# Fitting a minibinder to ribosomal protein uL10

A methionine sits near one end of our binding site, its flexible, greasy side chain leading into a helical stretch rich in leucine and isoleucine. It belongs to the large ribosomal subunit protein uL10 from Fibrobacterota, and we are exploring its surroundings with a 65-residue minibinder. Every structure here is predicted, and every verdict on binding is computed from those structures, not measured.

Target: MKAVVKKQQKVDSIVKEFEGAASIFLLNYEKIPVELDNKLRMNLKSKGIKYLAVKNTLLKKVLEKMGVVGLDDALKGATSVMVGPADDPISPAREIENFHKENPDFLVAKSLYLDGAVRPGSDVVELSKIPDRQGMLAQLVAIILGPGSTIAGQLKSLTEKLEKEQAGASA

Starting binder: STPLERLFEMLKKNGIFSEEGILLFSKELMKRFAEAEAGADGMSDEELMEEKTKIVLELIEKYAN

This is the structural model for those sequences.
Amino acid sequence: MKAVVKKQQKVDSIVKEFEGAASIFLLNYEKIPVELDNKLRMNLKSKGIKYLAVKNTLLKKVLEKMGVVGLDDALKGATSVMVGPADDPISPAREIENFHKENPDFLVAKSLYLDGAVRPGSDVVELSKIPDRQGMLAQLVAIILGPGSTIAGQLKSLTEKLEKEQAGASA
Amino acid sequence: STPLERLFEMLKKNGIFSEEGILLFSKELMKRFAEAEAGADGMSDEELMEEKTKIVLELIEKYAN
């Protein structure tokens, strides 16, 4: 009875910590050296990424309580979980790939949950290539100010399209 | 679709611009660029580009989330 209550309290605590998550990344943390794991944890914390290494039976209960289905096959071996901040749910993918540049044999992504869908761990590579907010805005500036641009025509076409969509919705 | 349209779809999907924000940004950008070009007599190409850069950055600050 006492042990069951403690396990449920841990589940509830983790569920509260992960509340509102748009992304969940499951990783294999096997054999990561202690000093490297400490550096990883500090870096993830500085970026608002939640990172936990928990027993698979506990994590299964957490995912069930969160209503996340389809990740059970990844709950084998040494599993850790990353949850990105609400405003940048793909930031774990960028940090995993940054970590792999110097440490390619550790922290292998097993599976992920993004926007209500389960995806293979191999998708981390492609997700890591999506720019952050500042990068997307820099691309916008570059397109608008770029040489040989037909930006006036593109802007006119875009505004006409959007105005038609607004007018159609109002009608 | 144009590179601009694809980028705005990405910005909207990521919550960086709303659809209304994109519309207002685009309309005001066209207006401000036309005014800058009409007033460009005596400006170098570099001076006009600097003015356009300021306009883009101001409108991003005004309309991006």

The methionine is the target's M136. The binder's first helix and the loop after it surround this residue with M10, L11, N14 and I16, while binder L4, L7 and F8 cover the target's L140, I143, L155 and L158. The second helix runs from target I144 out to L162 and E163, and the third rests against L137, V141 and L145.

A script chooses the mutations. Each mutant is built on the best design so far, the incumbent, and compared with it. Mutations always refer to the binder.

## The first helix and its neighbors

Compared with the starting design, the binder carrying L4R, E5Y, L7F and L11M shows a predicted loss of affinity. Binder L4 lies against the target's I143, Q154 and L155, but arginine keeps only Q154. The other changes look milder: Y5 settles against target L158, F7 adds M136 to its partners, and M11 preserves leucine's contacts. Putting a charge on a greasy surface is a plausible cause, though the mutations arrive together and none can be singled out.

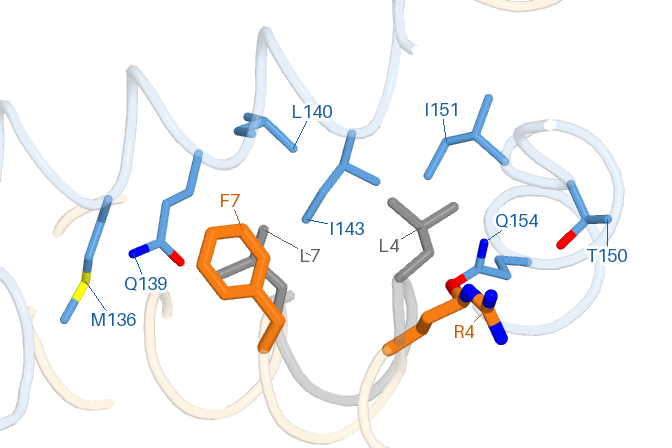
L7F and L4R near target M136, L140, I143 and Q154, with old side chains in gray, new ones in orange and target residues in blue. Throughout, dashed lines are the polar contacts of just the one model drawn; the text follows the consensus of the predictions, so the two can differ.

P3A is probably indistinguishable from the incumbent in the model. Proline, early in the first helix, only grazes the target's I143 and Q154, and alanine still grazes I143. Binder L4 slips off Q154 at no apparent cost. There seems to be little for position 3 to lose.

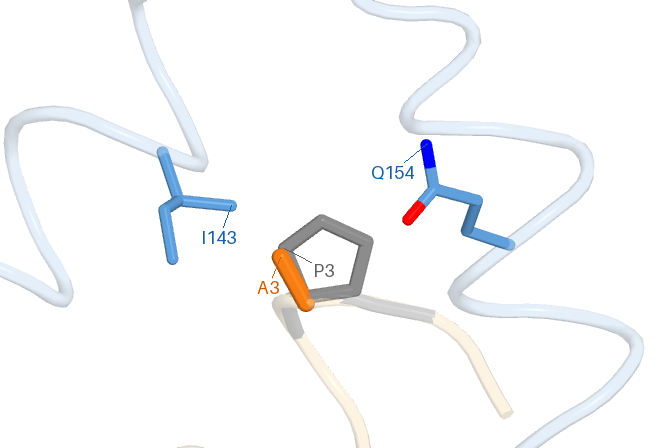
P3A beside target I143 and Q154.

Modeling suggests that, with L4Y, L11I, E19L and K52R, the binder loses a great deal of affinity. No reliable complex emerges, so there are no new contacts to read. The original L4 and L11 both sit on the target's hydrophobic surface, while E19 lies against L162 and K52 merely skims L145. A bulky tyrosine or a β-branched isoleucine might fit poorly where leucine sat, but that is conjecture.

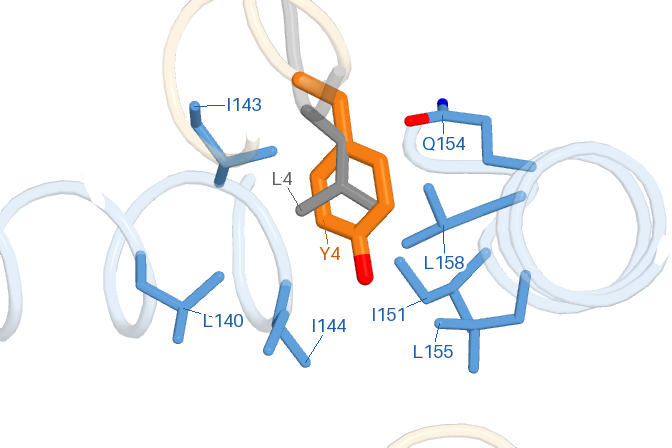
L4Y with target L140, I143, I151, Q154 and L155.

Next to the incumbent, the N14E mutant shows no change in predicted affinity. At the end of the first helix, glutamate leans on the target's M136 just as asparagine does, although binder I16 loses touch with that methionine. In this pose, the added charge finds no evident partner.

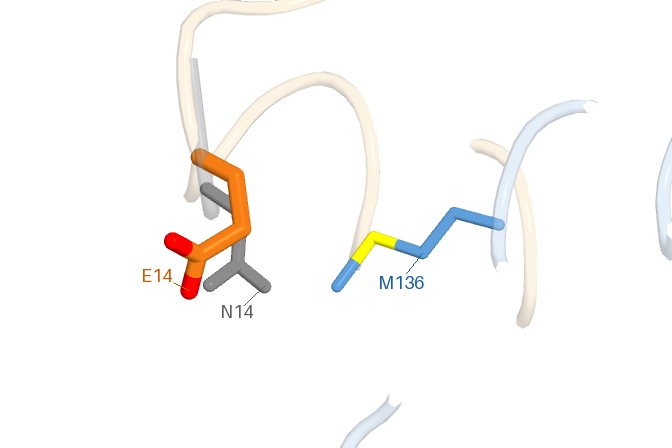
N14E beside target M136.

P3K probably binds about as well as the incumbent, by the prediction. Like alanine, lysine only brushes the target's I143, and farther away binder F33 picks up target I151. Small and charged replacements both pass here, as one would expect at the rim of an interface.

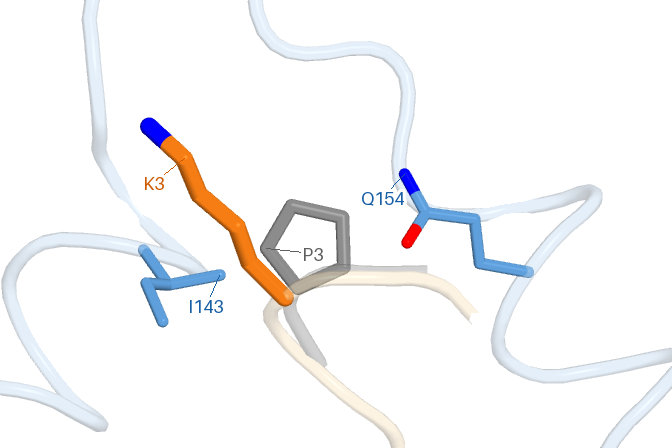
P3K beside target I143 and Q154.

Upon L4Y, L23M, K52Y and A64F, modeling suggests a steep fall in affinity. Again the binder cannot be placed with any certainty. K52 and A64 have only glancing contacts to give up, but L23, in the second helix, normally sits against the target's T159, L162 and E163. L4Y is a repeat suspect, though so is a change at position 52, and neither is tested alone.

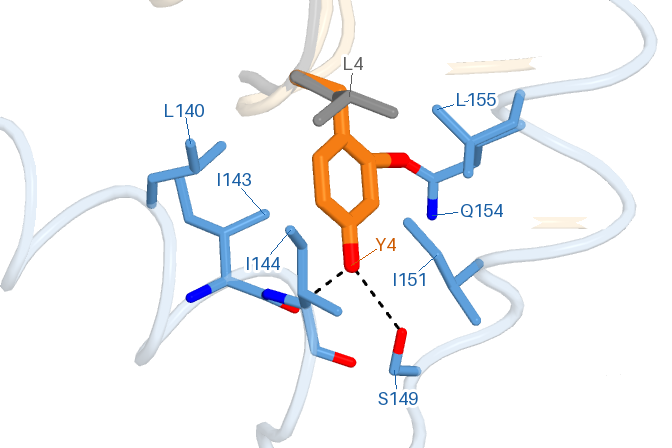
L4Y with target I143, I144, I151, Q154 and L155.

## Around the target's M136

In comparison with the incumbent, the binder carrying L11M alone has unchanged predicted affinity. Methionine covers the target's M136 and L140 as leucine does, and binder L7 now reaches M136 too. One flexible hydrophobic side chain apparently stands in for another, which makes L11M an unlikely sole cause of the first mutant's loss.

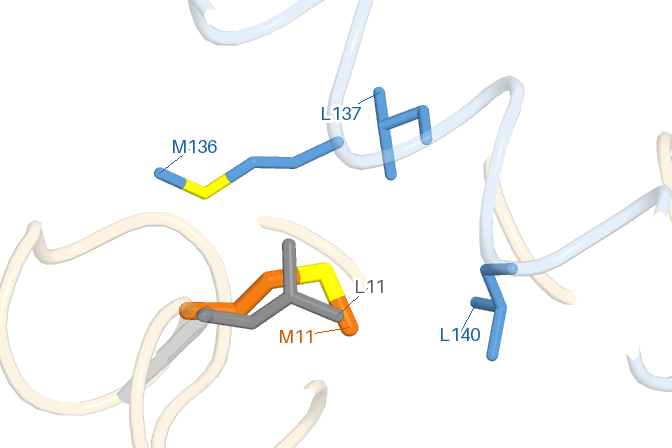
L11M with target M136, L137 and L140.

M10A looks level with the incumbent in the calculation. Shortening this first-helix side chain reduces its contact with the target's M136 to a light touch. Binder L11 and I16 also cover that residue, which may be why the methionine is dispensable.

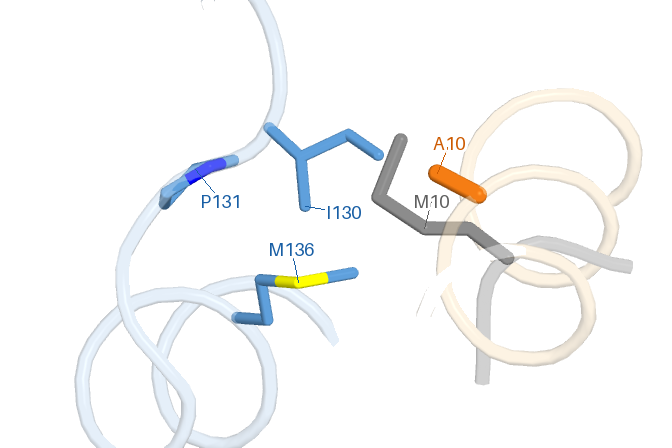
M10A near target I130, P131 and M136.

Modeling suggests that, upon K13L, the binder gains affinity. Lysine, near the end of the first helix, has no lasting partner on the target. Leucine reaches L114, on a target strand, and the neighboring D115, extending the interface beyond the target's helices.

Other contacts shift with it. Binder M10 meets target I130, L7 meets M136, and the backbone of L4 forms a hydrogen bond to Q154, while L4 leaves I143 and N14 leaves M136. A likely reading is that leucine buries greasy surface where a charged tip prefers to stay in water. K13L is carried forward in the new incumbent.

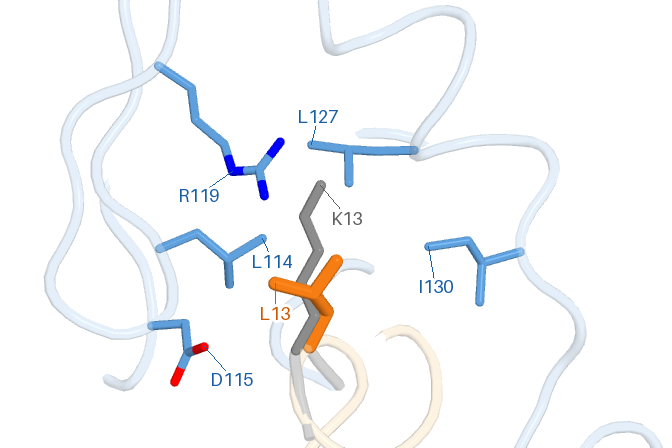
K13L, with the old binder laid onto the new pose, near target L114, D115, R119, L127 and I130.

Against this incumbent, the binder carrying L7M, G15Y, E19D and S26Q shows a large predicted loss of affinity. Some contacts are new: Y15 reaches the target's A22, P89 and D115, and Q26 presses against L155 and L158. But M7 lets go of target M136, and the shorter D19 falls away from L162. Binder K12 also loses a salt bridge to target D115, and N14 trades a hydrogen bond to the backbone of P131 for one to I90. Replacing a loop glycine could disturb this whole corner, though the cause is not isolated.

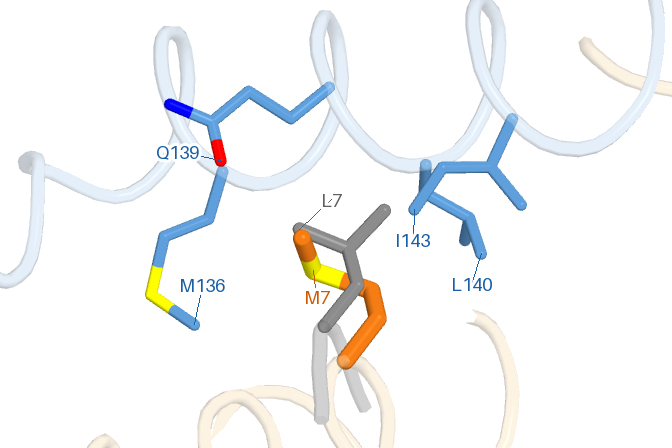
L7M with target M136, Q139, L140 and I143.

M10N is predicted to bind more tightly than the incumbent. Asparagine touches the same target residues as methionine, I130 and M136, so the contacts do not explain the gain. Together with the earlier alanine result, it suggests that position 10 has no need of a long hydrophobic side chain. M10N joins K13L in the incumbent.

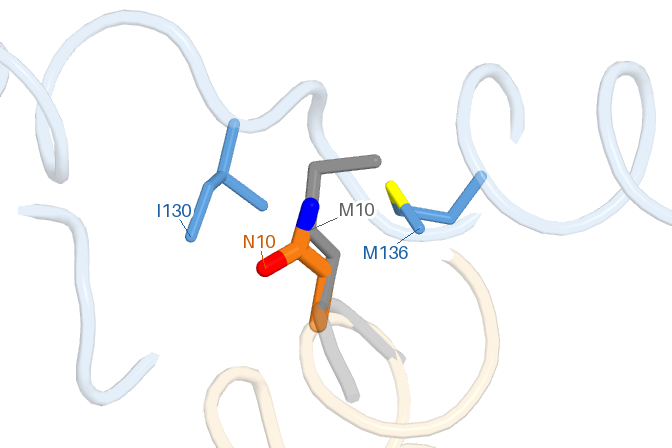
M10N beside target I130 and M136.

## The second helix and the helix-to-helix face

With F33W, modeling suggests that the binder retains its affinity. Phenylalanine in the second helix rests on the target's I144, and the larger tryptophan spans both I144 and L145. Binder S26 gains hydrogen bonds to target T159 and the backbone of L155, but M49 loses L145 and F25 loses L140. The gains and losses may simply cancel, and phenylalanine stays.

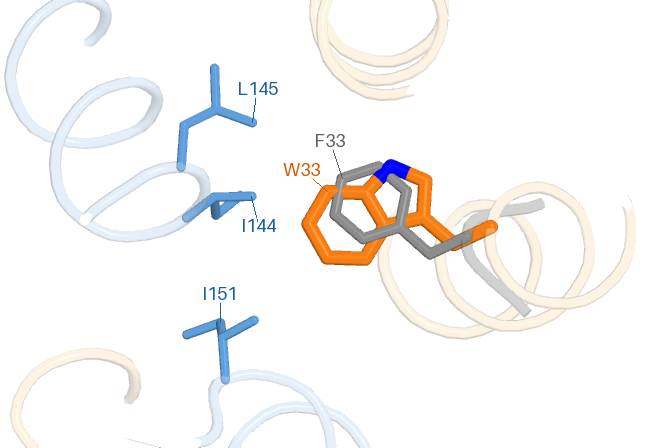
F33W with target I144, L145 and I151.

Relative to the incumbent, the binder carrying P3R, N14F, L23D and M30I shows a sharp drop in predicted affinity. R3 gains a firmer contact with the target's I143. F14 spreads over P89, I90, I130 and M136, but cannot make asparagine's hydrogen bond to the P131 backbone. I30 no longer reaches target T159, and binder L4 loses I151, Q154 and L158.

The most suspicious chemistry is at position 23, where aspartate gives up leucine's fit against target T159, L162 and E163 and puts a negative charge near E163. Its share of the damage remains an inference.

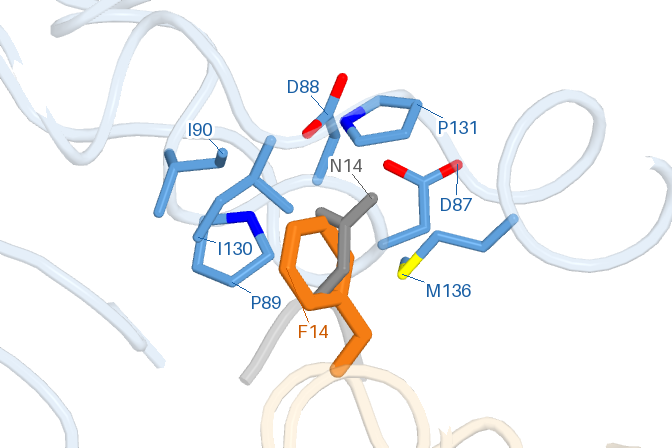
N14F near target D88, P89, I90, I130, P131 and M136.

## The end of the first helix and the target's strands

The combination of L7F, L13K, F17S and S26G is probably much looser than the incumbent, and the model finds no dependable arrangement for it. L13K undoes the earlier gain, removing the leucine that now touches target L114, D115 and R119. F17S strips away a ring that covers target L140, L7F enlarges another residue on that surface, and S26G puts a helix-weakening glycine in the second helix. Several of these could contribute.

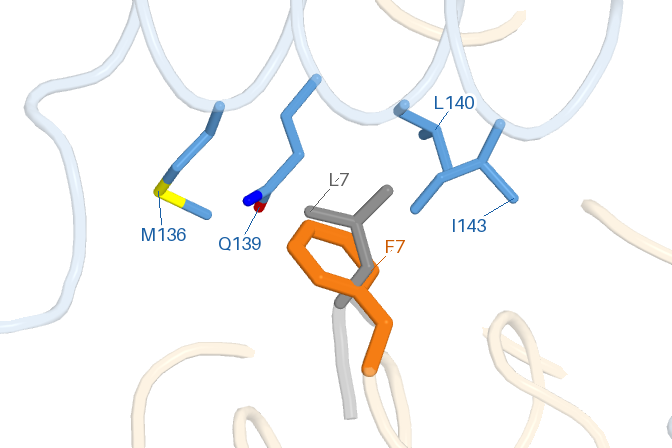
L7F with target M136, Q139, L140 and I143.

Modeling suggests that L13N by itself costs the binder much of its affinity. Asparagine is close to leucine in size, yet it holds none of the contacts with target L114, D115 and R119. The effect spreads along the first helix, as binder N10 loses target I130, L7 loses M136 and L4 loses L158. Size alone does not seem to be enough at this position.

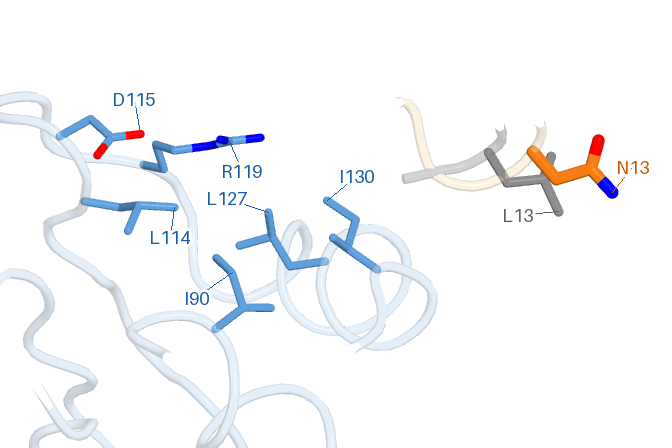
L13N near target L114, D115, R119, L127 and I130.

Compared with the incumbent, the L13R mutant also shows a large predicted loss. Arginine might be expected to pair with the target's D115, but it finds no stable partner. The same contacts along the first helix disappear, while binder N14 returns to target M136. Lysine, asparagine and arginine all fail to engage here, suggesting that leucine's hydrophobic character is what holds this end of the helix in place.

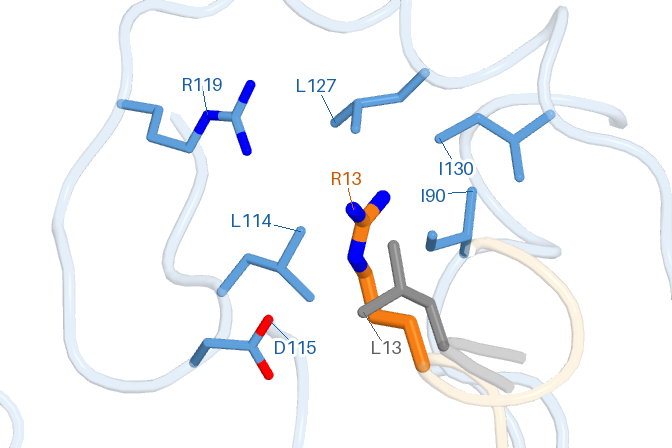
L13R near target L114, D115, R119, L127 and I130.

## The edges and middle of the site

E19I is probably no different from the incumbent in modelled affinity. Glutamate, at the start of the second helix, lies against the target's L162 and close to the like-charged E165. Isoleucine removes that repulsion but shifts to Q166. Meanwhile binder N14 gains contacts with target I90 and M136, and L4, N10 and L11 lose I151, M136 and L140, respectively. Removing the charge brings no net benefit in this mutant.

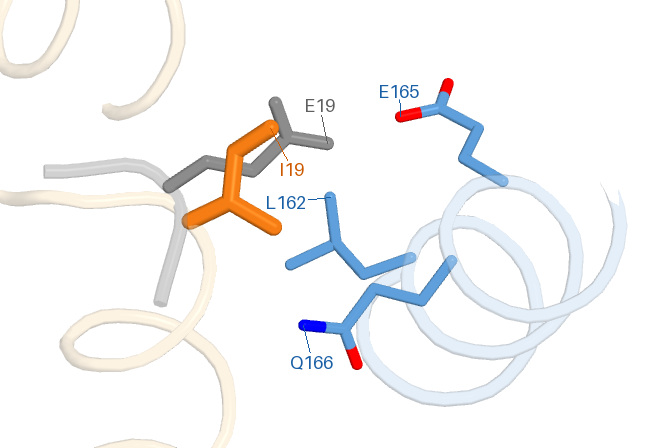
E19I near target L162, E165 and Q166.

Upon L4Y, L11F, I16A and L29P, modeling suggests a severe loss of affinity, with no trustworthy complex to inspect. All of these positions contribute hydrophobic contacts. Alanine shortens the loop residue that covers target R133, M136 and L137, and aromatic rings replace snug leucines in the first helix. Proline, substituted for the leucine facing target I144 and L155, could well kink the second helix. L4Y is again in company that prevents a verdict on it.

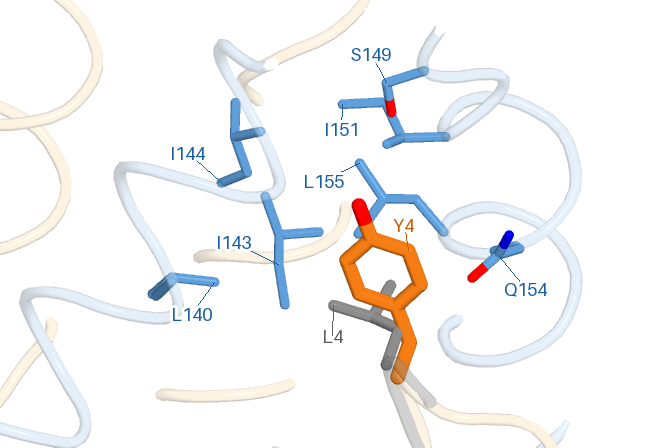
L4Y with target L140, I143, I151, Q154 and L155.

In comparison with the incumbent, the binder carrying T2N, N14Q, E19K and M30I shows a predicted gain in affinity. Glutamine at position 14 keeps the contacts with target I90 and I130 and the hydrogen bond to the P131 backbone, and its longer reach adds a hydrogen bond to D88. K19 stays against target L162 and turns the repulsion with E165 into a salt bridge.

The other mutations give a little ground: N2 only skims target Q154, and I30 keeps L155 and K156 but not T159. Binder L4 also loses L158. The new polar pairings are the likeliest source of the gain, though no single mutant confirms either. All four mutations are carried forward.

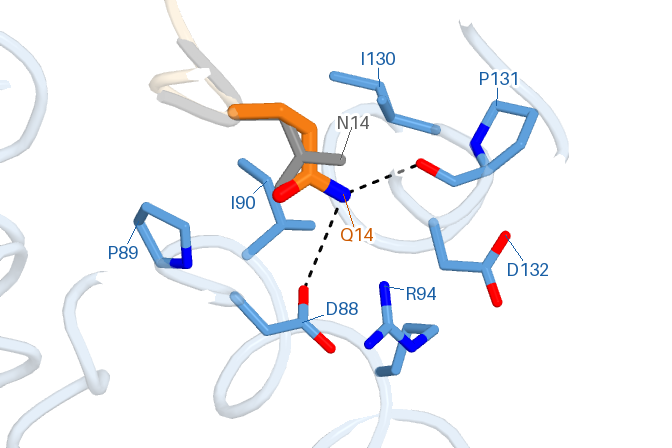
N14Q near target D88, P89, I90, I130 and P131.

## What uL10 wants from a binder

That mutant is the best design overall. It differs from the start by T2N, M10N, K13L, N14Q, E19K and M30I, its interface is modelled with confidence, and it is predicted to bind far more tightly.

Final binder: SNPLERLFENLKLQGIFSKEGILLFSKELIKRFAEAEAGADGMSDEELMEEKTKIVLELIEKYAN

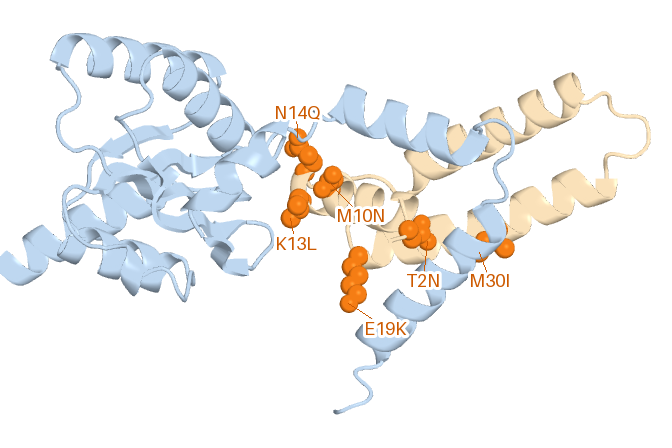
The whole final complex, with the target in pale blue, the binder in pale orange and the side chains that differ from the start as orange spheres.

The predictions favor a broad hydrophobic face over the target's M136, L137, L140, I143, I144, L145 and L155. Binder L4, L7, F8, L11, I16, F17, F25, L29 and F33 supply much of it, backed by M49, V56 and I60, while I22 and L23 cover target L162. Methionine at 11 and tryptophan at 33 are tolerated, but add nothing.

The clearest preference is for leucine at binder position 13, against target L114 and D115. At position 10, asparagine does better than methionine, for reasons the contacts leave open. Around the rim, the favored design matches polar partners: binder Q14 with target D88 and the P131 backbone, K12 with D115, K19 with E165, and K27 with E163. Position 3 appears permissive.

Above all, the predictions argue against polar or charged replacements for L13. With less certainty, because these come only in combinations, they also discourage arginine or tyrosine at 4, aspartate at 23, shrinking I16 or F17, replacing G15 with a bulky residue, and putting glycine or proline into the second helix.